# Mutating a nanobody against Vibrio HxsD

The target was the His-Xaa-Ser system protein HxsD from Vibrio: MCICNEEVEFDSRIFSKEAVLKACYDAALLATYEVRMTDGQIIVTFSPKSRDIASSDICDQIKTSVIDYQLREKIFEQTHNLKETLVKAALNEAGIK

The starting nanobody, numbered sequentially along its chain, was: QVQLQESGGGLVQAGGSLRLSCAGSGRTFLIANMAWFRQAPGKEREFVSSIYLSTDNAVYRDSVKGRFTIARDNAANAVYLQMNSLKPEDTAVYYCAAKDPGSLTVYWGQGTQVTVSS

Predicted starting complex, target first:
Amino acid sequence: MCICNEEVEFDSRIFSKEAVLKACYDAALLATYEVRMTDGQIIVTFSPKSRDIASSDICDQIKTSVIDYQLREKIFEQTHNLKETLVKAALNEAGIK
Amino acid sequence: QVQLQESGGGLVQAGGSLRLSCAGSGRTFLIANMAWFRQAPGKEREFVSSIYLSTDNAVYRDSVKGRFTIARDNAANAVYLQMNSLKPEDTAVYYCAAKDPGSLTVYWGQGTQVTVSS
């Protein structure tokens, strides 16, 4: 049975390119990968670094990691907006725009 | 910067068990993955097992599935590798590795020798 490149897709309206890339970086110990964009989809193609690593295990880690990084991005955006608001208020109080 | 220290290696008879531990120091609470690799003399370093620390999702090379278990230690960014039913082909220096979240940076330990005699 031939071991071929495996694919996993992420809807770019739900998942950011950055979250997908970070997940791939974390999986680099297990697999080589390529990421490409097509019409509303982020597509990850990967190959295990060893025939002894099951492609399904790598796929599961990538999916889990993408979800994890997407959640972290949402939390960062919420805290960043708060920080930005506080900085703007401080600058206005000091008379700096 | 993360520094990793392995422990628990040694000499064991075939069929025996060992537990390897890997403890991180420095900025260890931000580690995404921890993994074990091994290298026998004259061979390339090969993947053994990994664990994604946020979910405890584990991956094993096929030849150790059912014999080895990776799990998080109660210490932050620390893991152990329980090795059961050891075989002479498991003889190697075992290295702990840790992966920074969302980057290509990998930290490596110094290695611990595991020797399985027949």
């Amino acid at each position: 049975m031939c071991i071929c490149n495996e694919e996993v897709e992420f809807d770019s309206r739900i998942f950011s390119k950055e979250a997908v890339l970070k997940a791939c970086y974390d999986a680099a110990l297990l697999a080589t990968y390529e990421v490409r964009m097509t019409d509303g989809q982020i597509i990850v193609t990967f190959s295990p670094k060893s025939r002894d690593i099951a492609s399904s295990d790598i796929c599961d880690q990538i999916k889990t990691s993408v979800i994890d990084y997407q959640l972290r991005e949402k939390i960062f955006e919420q805290t960043h907006n708060l920080k930005e608001t506080l900085v703007k208020a401080a600058l206005n109080e000091a008379g700096i725009k | 910067q993360v520094q990793l220290q392995e422990s628990g290696g040694g000499l064991v008879q075939a069929g025996g068990s060992l537990r390897l531990s890997c403890a991180g120091s420095g900025r260890t609470f931000l580690i995404a993955n921890m993994a074990w690799f091994r290298q026998a003399p004259g061979k390339e370093r090969e993947f053994v097992s990994s664990i994604y620390l946020s979910t405890d999702n584990a991956v094993y090379r096929d030849s150790v599935k059912g014999r080895f278990t990776i799990a998080r230690d109660n210490a932050a960014n620390a893991v152990y590798l329980q090795m059961n039913s050891l075989k002479p082909e498991d003889t190697a220096v075992y290295y702990c590795a840790a992966k920074d979240p969302g980057s290509l940076t990998v930290y490596w330990g110094q290695g611990t020798q595991v020797t399985v005699s027949s």

All structures and binding effects here came from computation rather than measurement.

## S50P and L104I

The binder's Ser50, in CDR2, grazed target Leu30 and Gln61, while Leu104, in CDR3, rested against target Tyr25. Once S50P and L104I were introduced, the nanobody became a weaker predicted binder than the starting design, which remained the template. It could not be placed reliably on the target. Proline may have distorted the strand, or isoleucine may have fitted Tyr25 poorly.

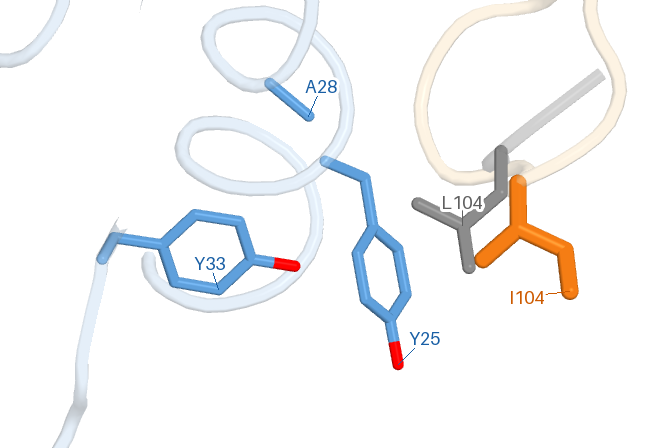
L104I beside target Tyr25, Ala28 and Tyr33, with the old side chain gray, the new one orange and target residues blue. Only one of the repeated predictions is pictured each time, with dashes for its possible hydrogen bonds; the text counts only contacts that most of the models share.

## S50G and L104M

The next candidate revisited those contacts, removing the Ser50 side chain and putting methionine against target Tyr25. Predicted target engagement was reduced relative to the template, again without a dependable pose. One or both original residues probably suited the site better, but the paired mutations could not show which.

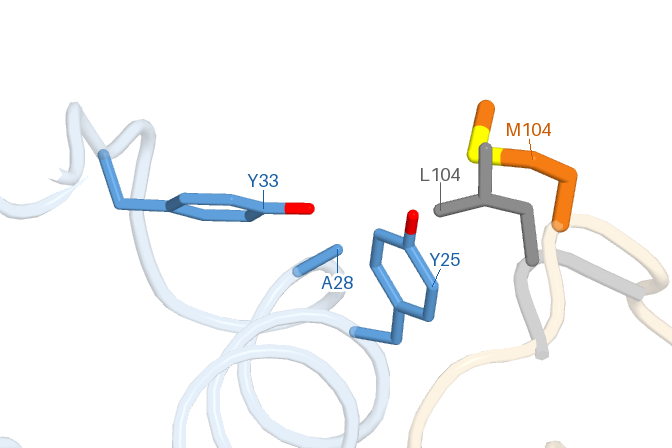
L104M, laid onto the template's pose, near target Tyr25, Ala28 and Tyr33.

## Y52E and S103K

The binder's Tyr52 lay against target Thr64, Ser65 and Asp68, hydrogen-bonding to the latter two, whereas Ser103 only brushed target Tyr25 and Asp26. It seemed that Y52E with S103K left predicted affinity lower. No convincing complex emerged. Exchanging an aromatic ring for a negative charge near Asp68 was a plausible cause, though the lysine may have contributed.

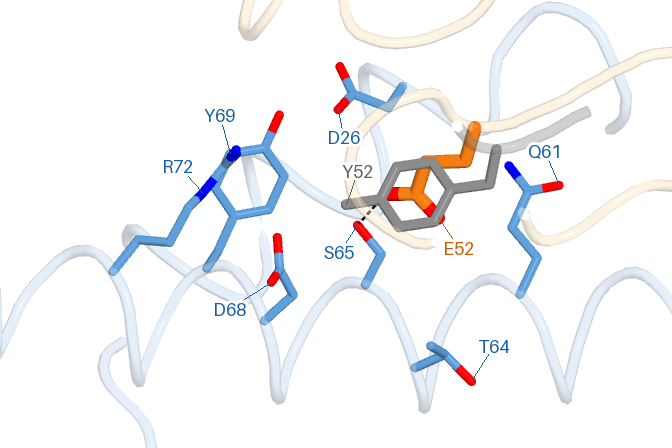
Y52E among target Asp26, Gln61, Thr64, Ser65, Asp68, Tyr69 and Arg72.

## G102I

Gly102, in CDR3, hydrogen-bonded through its backbone to target Asp26 and Tyr69. With G102I in place, the modelled binder became weaker and its position uncertain. Glycine permits close approach and unusual backbone angles, and the loop may have needed both here.

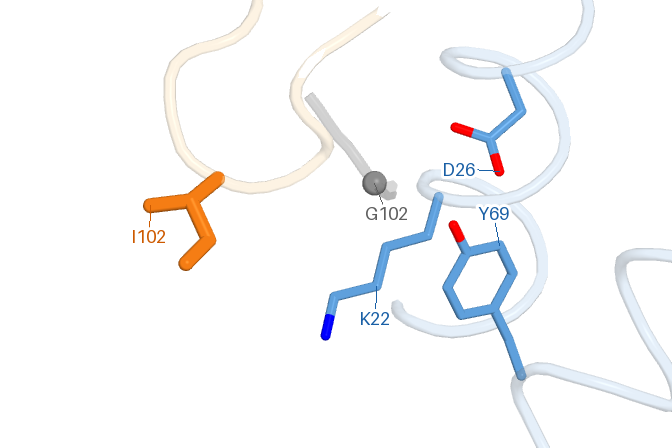
G102I, laid onto the template's pose, near target Lys22, Asp26 and Tyr69.

## K99R and D100W

The binder's Lys99 hydrogen-bonded to the backbone of target Tyr25 and lay along Asp26 and Leu29; its neighbor Asp100 just reached target Asp26. The computed effect of K99R and D100W was reduced engagement, with no trustworthy pose. Arginine kept the positive charge, so lysine's particular shape may have mattered, or the bulky tryptophan may have upset the loop.

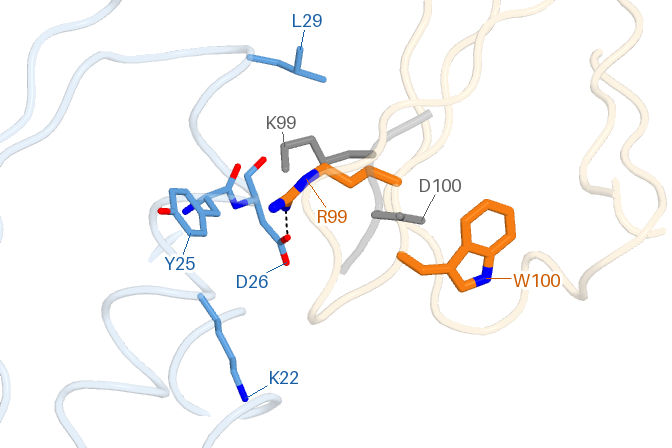
K99R and D100W near target Lys22, Tyr25, Asp26 and Leu29.

## A32N and S103R

Ala32, in CDR1, lightly touched target Asp26 and Tyr69, and Ser103 skimmed target Tyr25 and Asp26. A32N with S103R appeared to leave predicted affinity about where it was, and the template stayed. The pose was too uncertain to show whether arginine reached the aspartate.

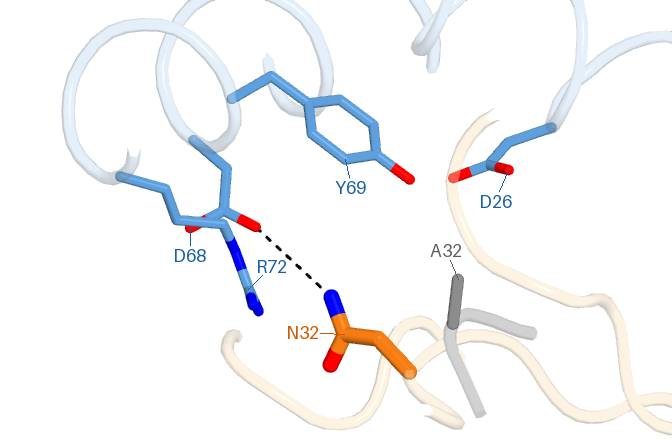
A32N near target Asp26, Asp68, Tyr69 and Arg72.

## N57D and S103P

Asn57, in CDR2, had marginal contact with target Gln61, as Ser103 did with target Tyr25 and Asp26. Once N57D and S103P were made, the nanobody was predicted to bind more weakly. No reliable placement was found. The added negative charge may have suited this acidic target helix poorly, or proline may have constrained CDR3.

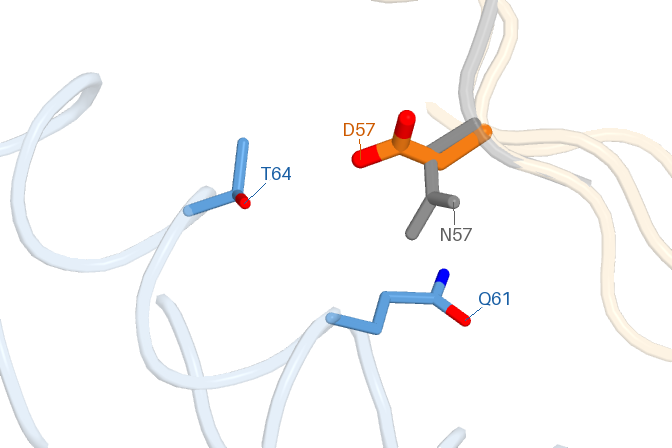
N57D beside target Gln61 and Thr64.

## P101S

Pro101, in CDR3, sat against target Tyr69. P101S improved predicted engagement, and this candidate became the template. Serine hydrogen-bonded to Tyr69, suggesting that a polar partner, or a freer backbone, suited that spot.

Contacts shifted elsewhere too. The binder's Asn57 gained a hydrogen bond to target Gln61, and its Tyr52 traded packing on target Thr64 and Asp68 for Asp26 and Gln61. Framework Phe37 lost its contact with target Leu29.

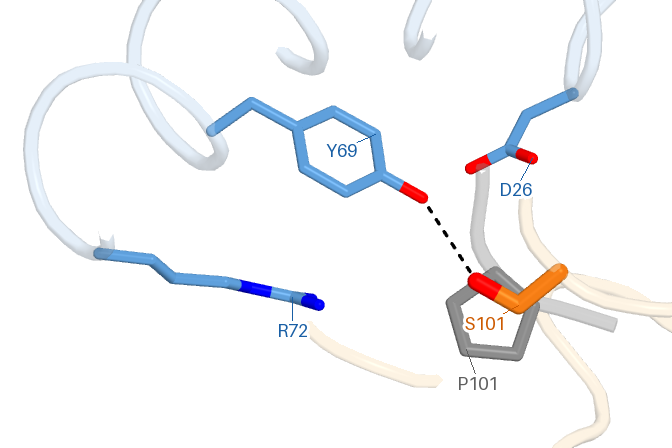
P101S near target Asp26, Tyr69 and Arg72.

## G102P

In the new template, the binder's Gly102 only grazed target Asp26. G102P seemed to leave predicted affinity far lower, with no credible pose. Proline restricts the backbone and has no amide hydrogen to donate. Together with G102I, this suggested that glycine's small size or flexibility mattered even when its direct contact was slight.

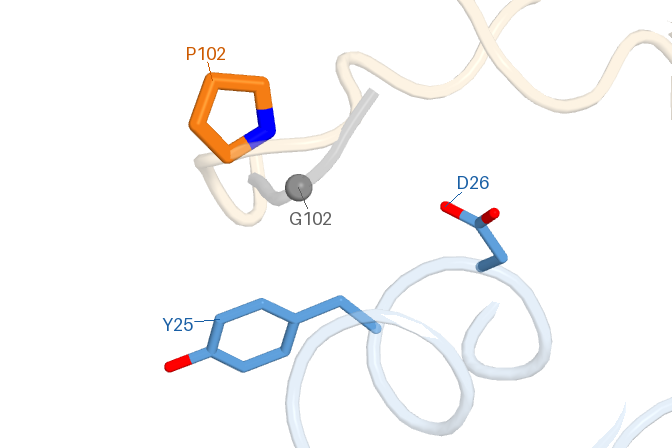
G102P beside target Tyr25 and Asp26.

## Y52N and S103W

The binder's Tyr52 now lay against target Asp26, Gln61 and Ser65, hydrogen-bonding to Asp26 and Ser65, while Ser103 had no persistent contact. With Y52N and S103W, the nanobody became a much weaker predicted binder, and its placement was unresolved. Asparagine is neutral, so loss of the ring was the simplest explanation shared with Y52E, although both candidates also changed position 103.

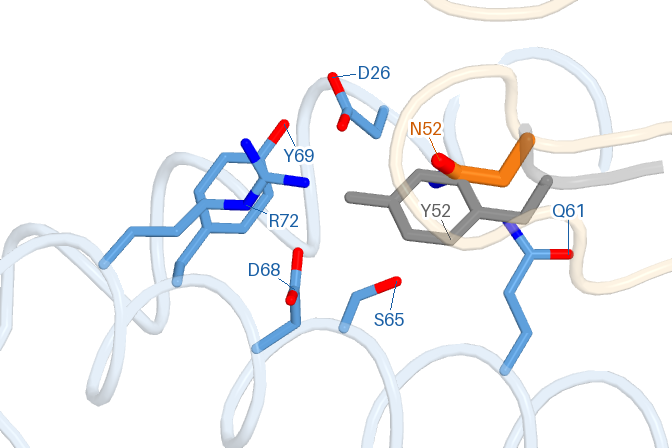
Y52N among target Asp26, Gln61, Ser65, Asp68, Tyr69 and Arg72.

## N33L

Asn33, in CDR1, hydrogen-bonded to the backbone of target Asp26. Computed engagement improved with N33L, which was carried into the template. Leucine gave up that bond and only brushed target Asp26, Leu29 and Gln61, but the binder's Phe37 regained its packing on Leu29, and Tyr52 on target Asp68. The benefit may therefore have come from better seating of those aromatic side chains.

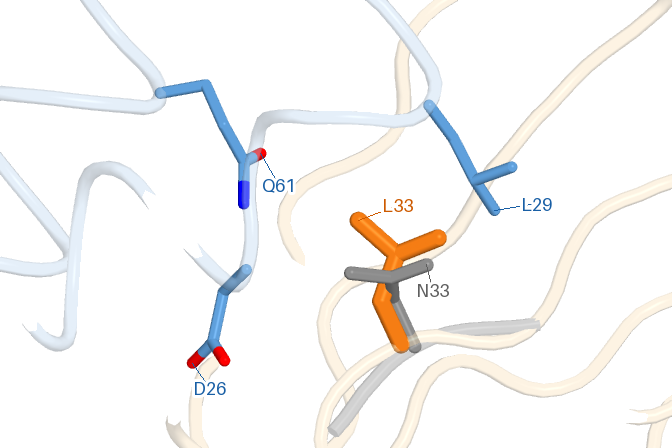
N33L near target Asp26, Leu29 and Gln61.

## N57L and T105V

The binder's Asn57 hydrogen-bonded to target Gln61, while Thr105, in CDR3, made no lasting contact. N57L with T105V appeared to leave predicted affinity higher, and both were kept. Leucine packed against Gln61, and valine stayed off the target. The binder's Gly102 recovered its backbone bond to target Tyr69, although Ala32 lost packing on target Asp26, Tyr52 lost packing on Gln61, and Ser54 lost a hydrogen bond to target Arg72. Leucine may have covered the helix surface better, but valine could have helped by shaping CDR3.

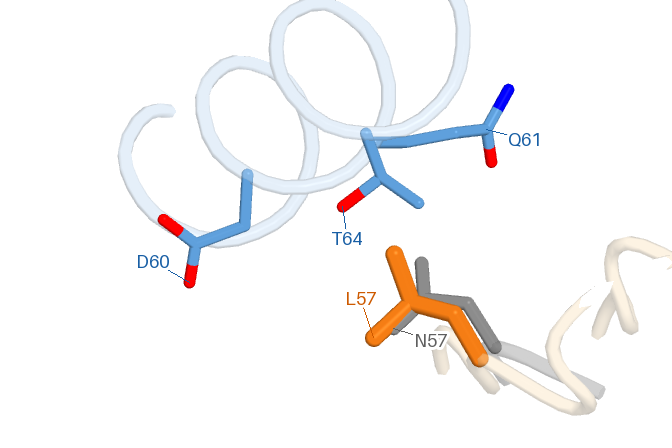
N57L beside target Asp60, Gln61 and Thr64.

## S54P and S103T

Ser54, in CDR2, hydrogen-bonded to target Asp68, and Ser103 lightly touched target Tyr25 and Asp26. Once S54P and S103T were introduced, the modelled binder became tighter, giving a new template. Proline merely skimmed target Asp68 and Arg72, and threonine kept serine's faint contacts. The binder's Tyr52 returned to target Gln61 and Leu57 reached target Asp60, while framework Asp62 came close to the like-charged target Asp52. Proline may have stiffened CDR2 favorably, though neither mutation was tested alone.

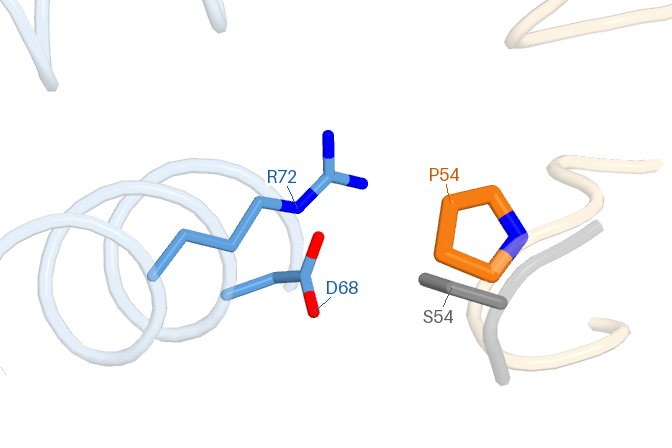
S54P near target Asp68 and Arg72.

## F29D

Phe29, in CDR1, had no sustained contact with the target. Predicted engagement after F29D was comparable to that of the template, which was retained. Aspartate also stayed clear of the target, probably explaining why so large a chemical change mattered so little.

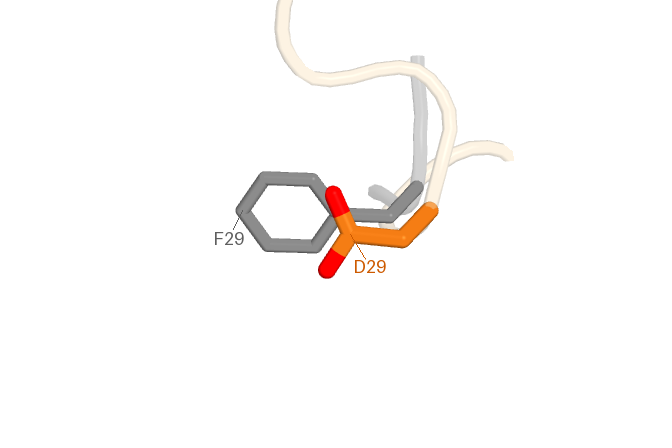
F29D, with no target residue close enough to draw.

## A58T

Ala58, in CDR2, lay between two contacting residues but had no steady contact itself. A58T seemed to leave predicted affinity where it was and was not adopted. Threonine found no partner either, consistent with a side chain facing away from the interface.

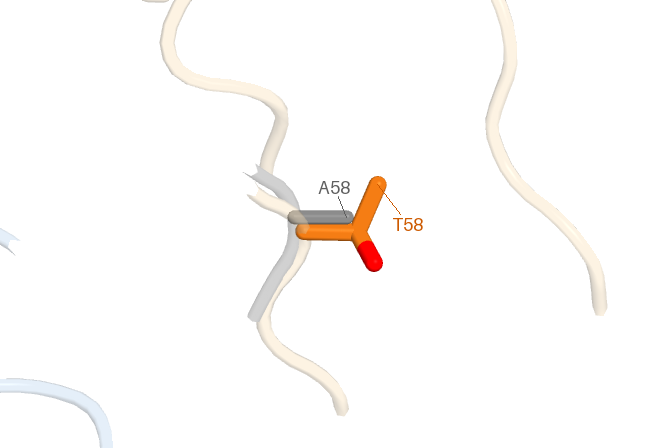
A58T, with no target residue near enough to show.

## L30G

The binder's Leu30, in CDR1, did not consistently touch the target. With L30G, the nanobody became neither a tighter nor a weaker predicted binder, and the template stood. Glycine made no contact, and although the binder's Ala32 settled against target Asp26, that apparently added little.

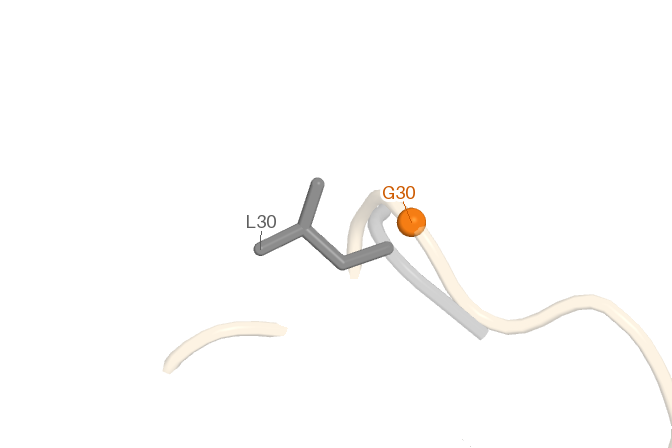
L30G, with no target residue within drawing range.

## D56G and K99G

Asp56, in CDR2, had no stable target contact, whereas Lys99 still bonded to the backbone of target Tyr25 and lay along Asp26 and Leu29. D56G with K99G sharply reduced predicted engagement and gave no dependable pose. Removing lysine's contacts was the likelier cause, in keeping with the K99R candidate, but two new glycines could also have loosened the loops.

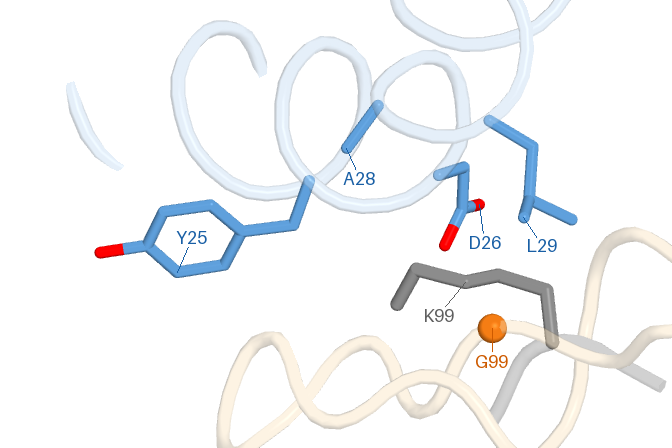
K99G near target Tyr25, Asp26, Ala28 and Leu29.

## The final design and what HxsD wants

The best design carried N33L, S54P, N57L, P101S, S103T and T105V. It was predicted to bind far better than the start, with moderate confidence in the modelled interface.

Its sequence was: QVQLQESGGGLVQAGGSLRLSCAGSGRTFLIALMAWFRQAPGKEREFVSSIYLPTDLAVYRDSVKGRFTIARDNAANAVYLQMNSLKPEDTAVYYCAAKDSGTLVVYWGQGTQVTVSS

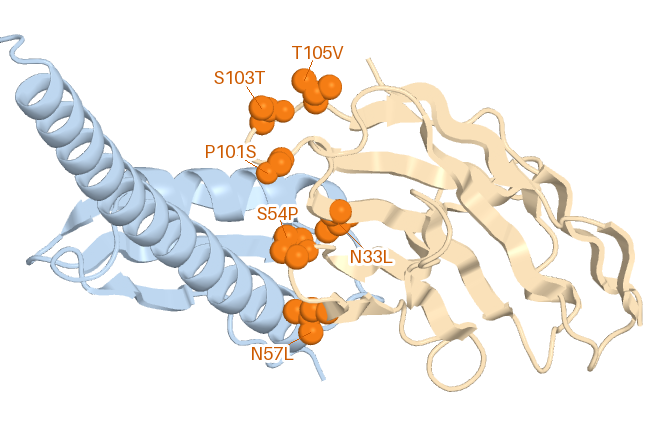
The whole final complex, with the target pale blue, the binder pale orange and side chains that differ from the start as orange spheres.

The predictions favored a CDR3 with lysine at 99 along target Tyr25, Asp26 and Leu29, serine at 101 bonding to target Tyr69, glycine at 102 offering its backbone to Asp26 and Tyr69, and leucine at 104 against Tyr25. In CDR2 they favored tyrosine at 52 across target Asp26, Gln61 and Ser65, and leucine at 57 over target Asp60 and Gln61. Leucine at 33 and, in a paired change, proline at 54 were preferred despite each costing a hydrogen bond.

Other contacts were never varied. The binder's Phe37 and Val106 covered target Leu29, Phe47 covered target Leu30 and Ile53, Val59 met target Leu30 and Asp57, and Thr55 met target Thr64. Framework Arg61 and Lys65 formed salt bridges with target Asp52 and Asp57, respectively, and Asp62 made a backbone hydrogen bond to that Asp52.

The predictions argued most directly against replacing the binder's Gly102 with a bulky or rigid residue. Paired mutations also cautioned against disturbing its Ser50, Tyr52, Lys99 or Leu104, or placing an acid at 57, while the changes tried at binder positions 29, 30 and 58 offered no clear gain.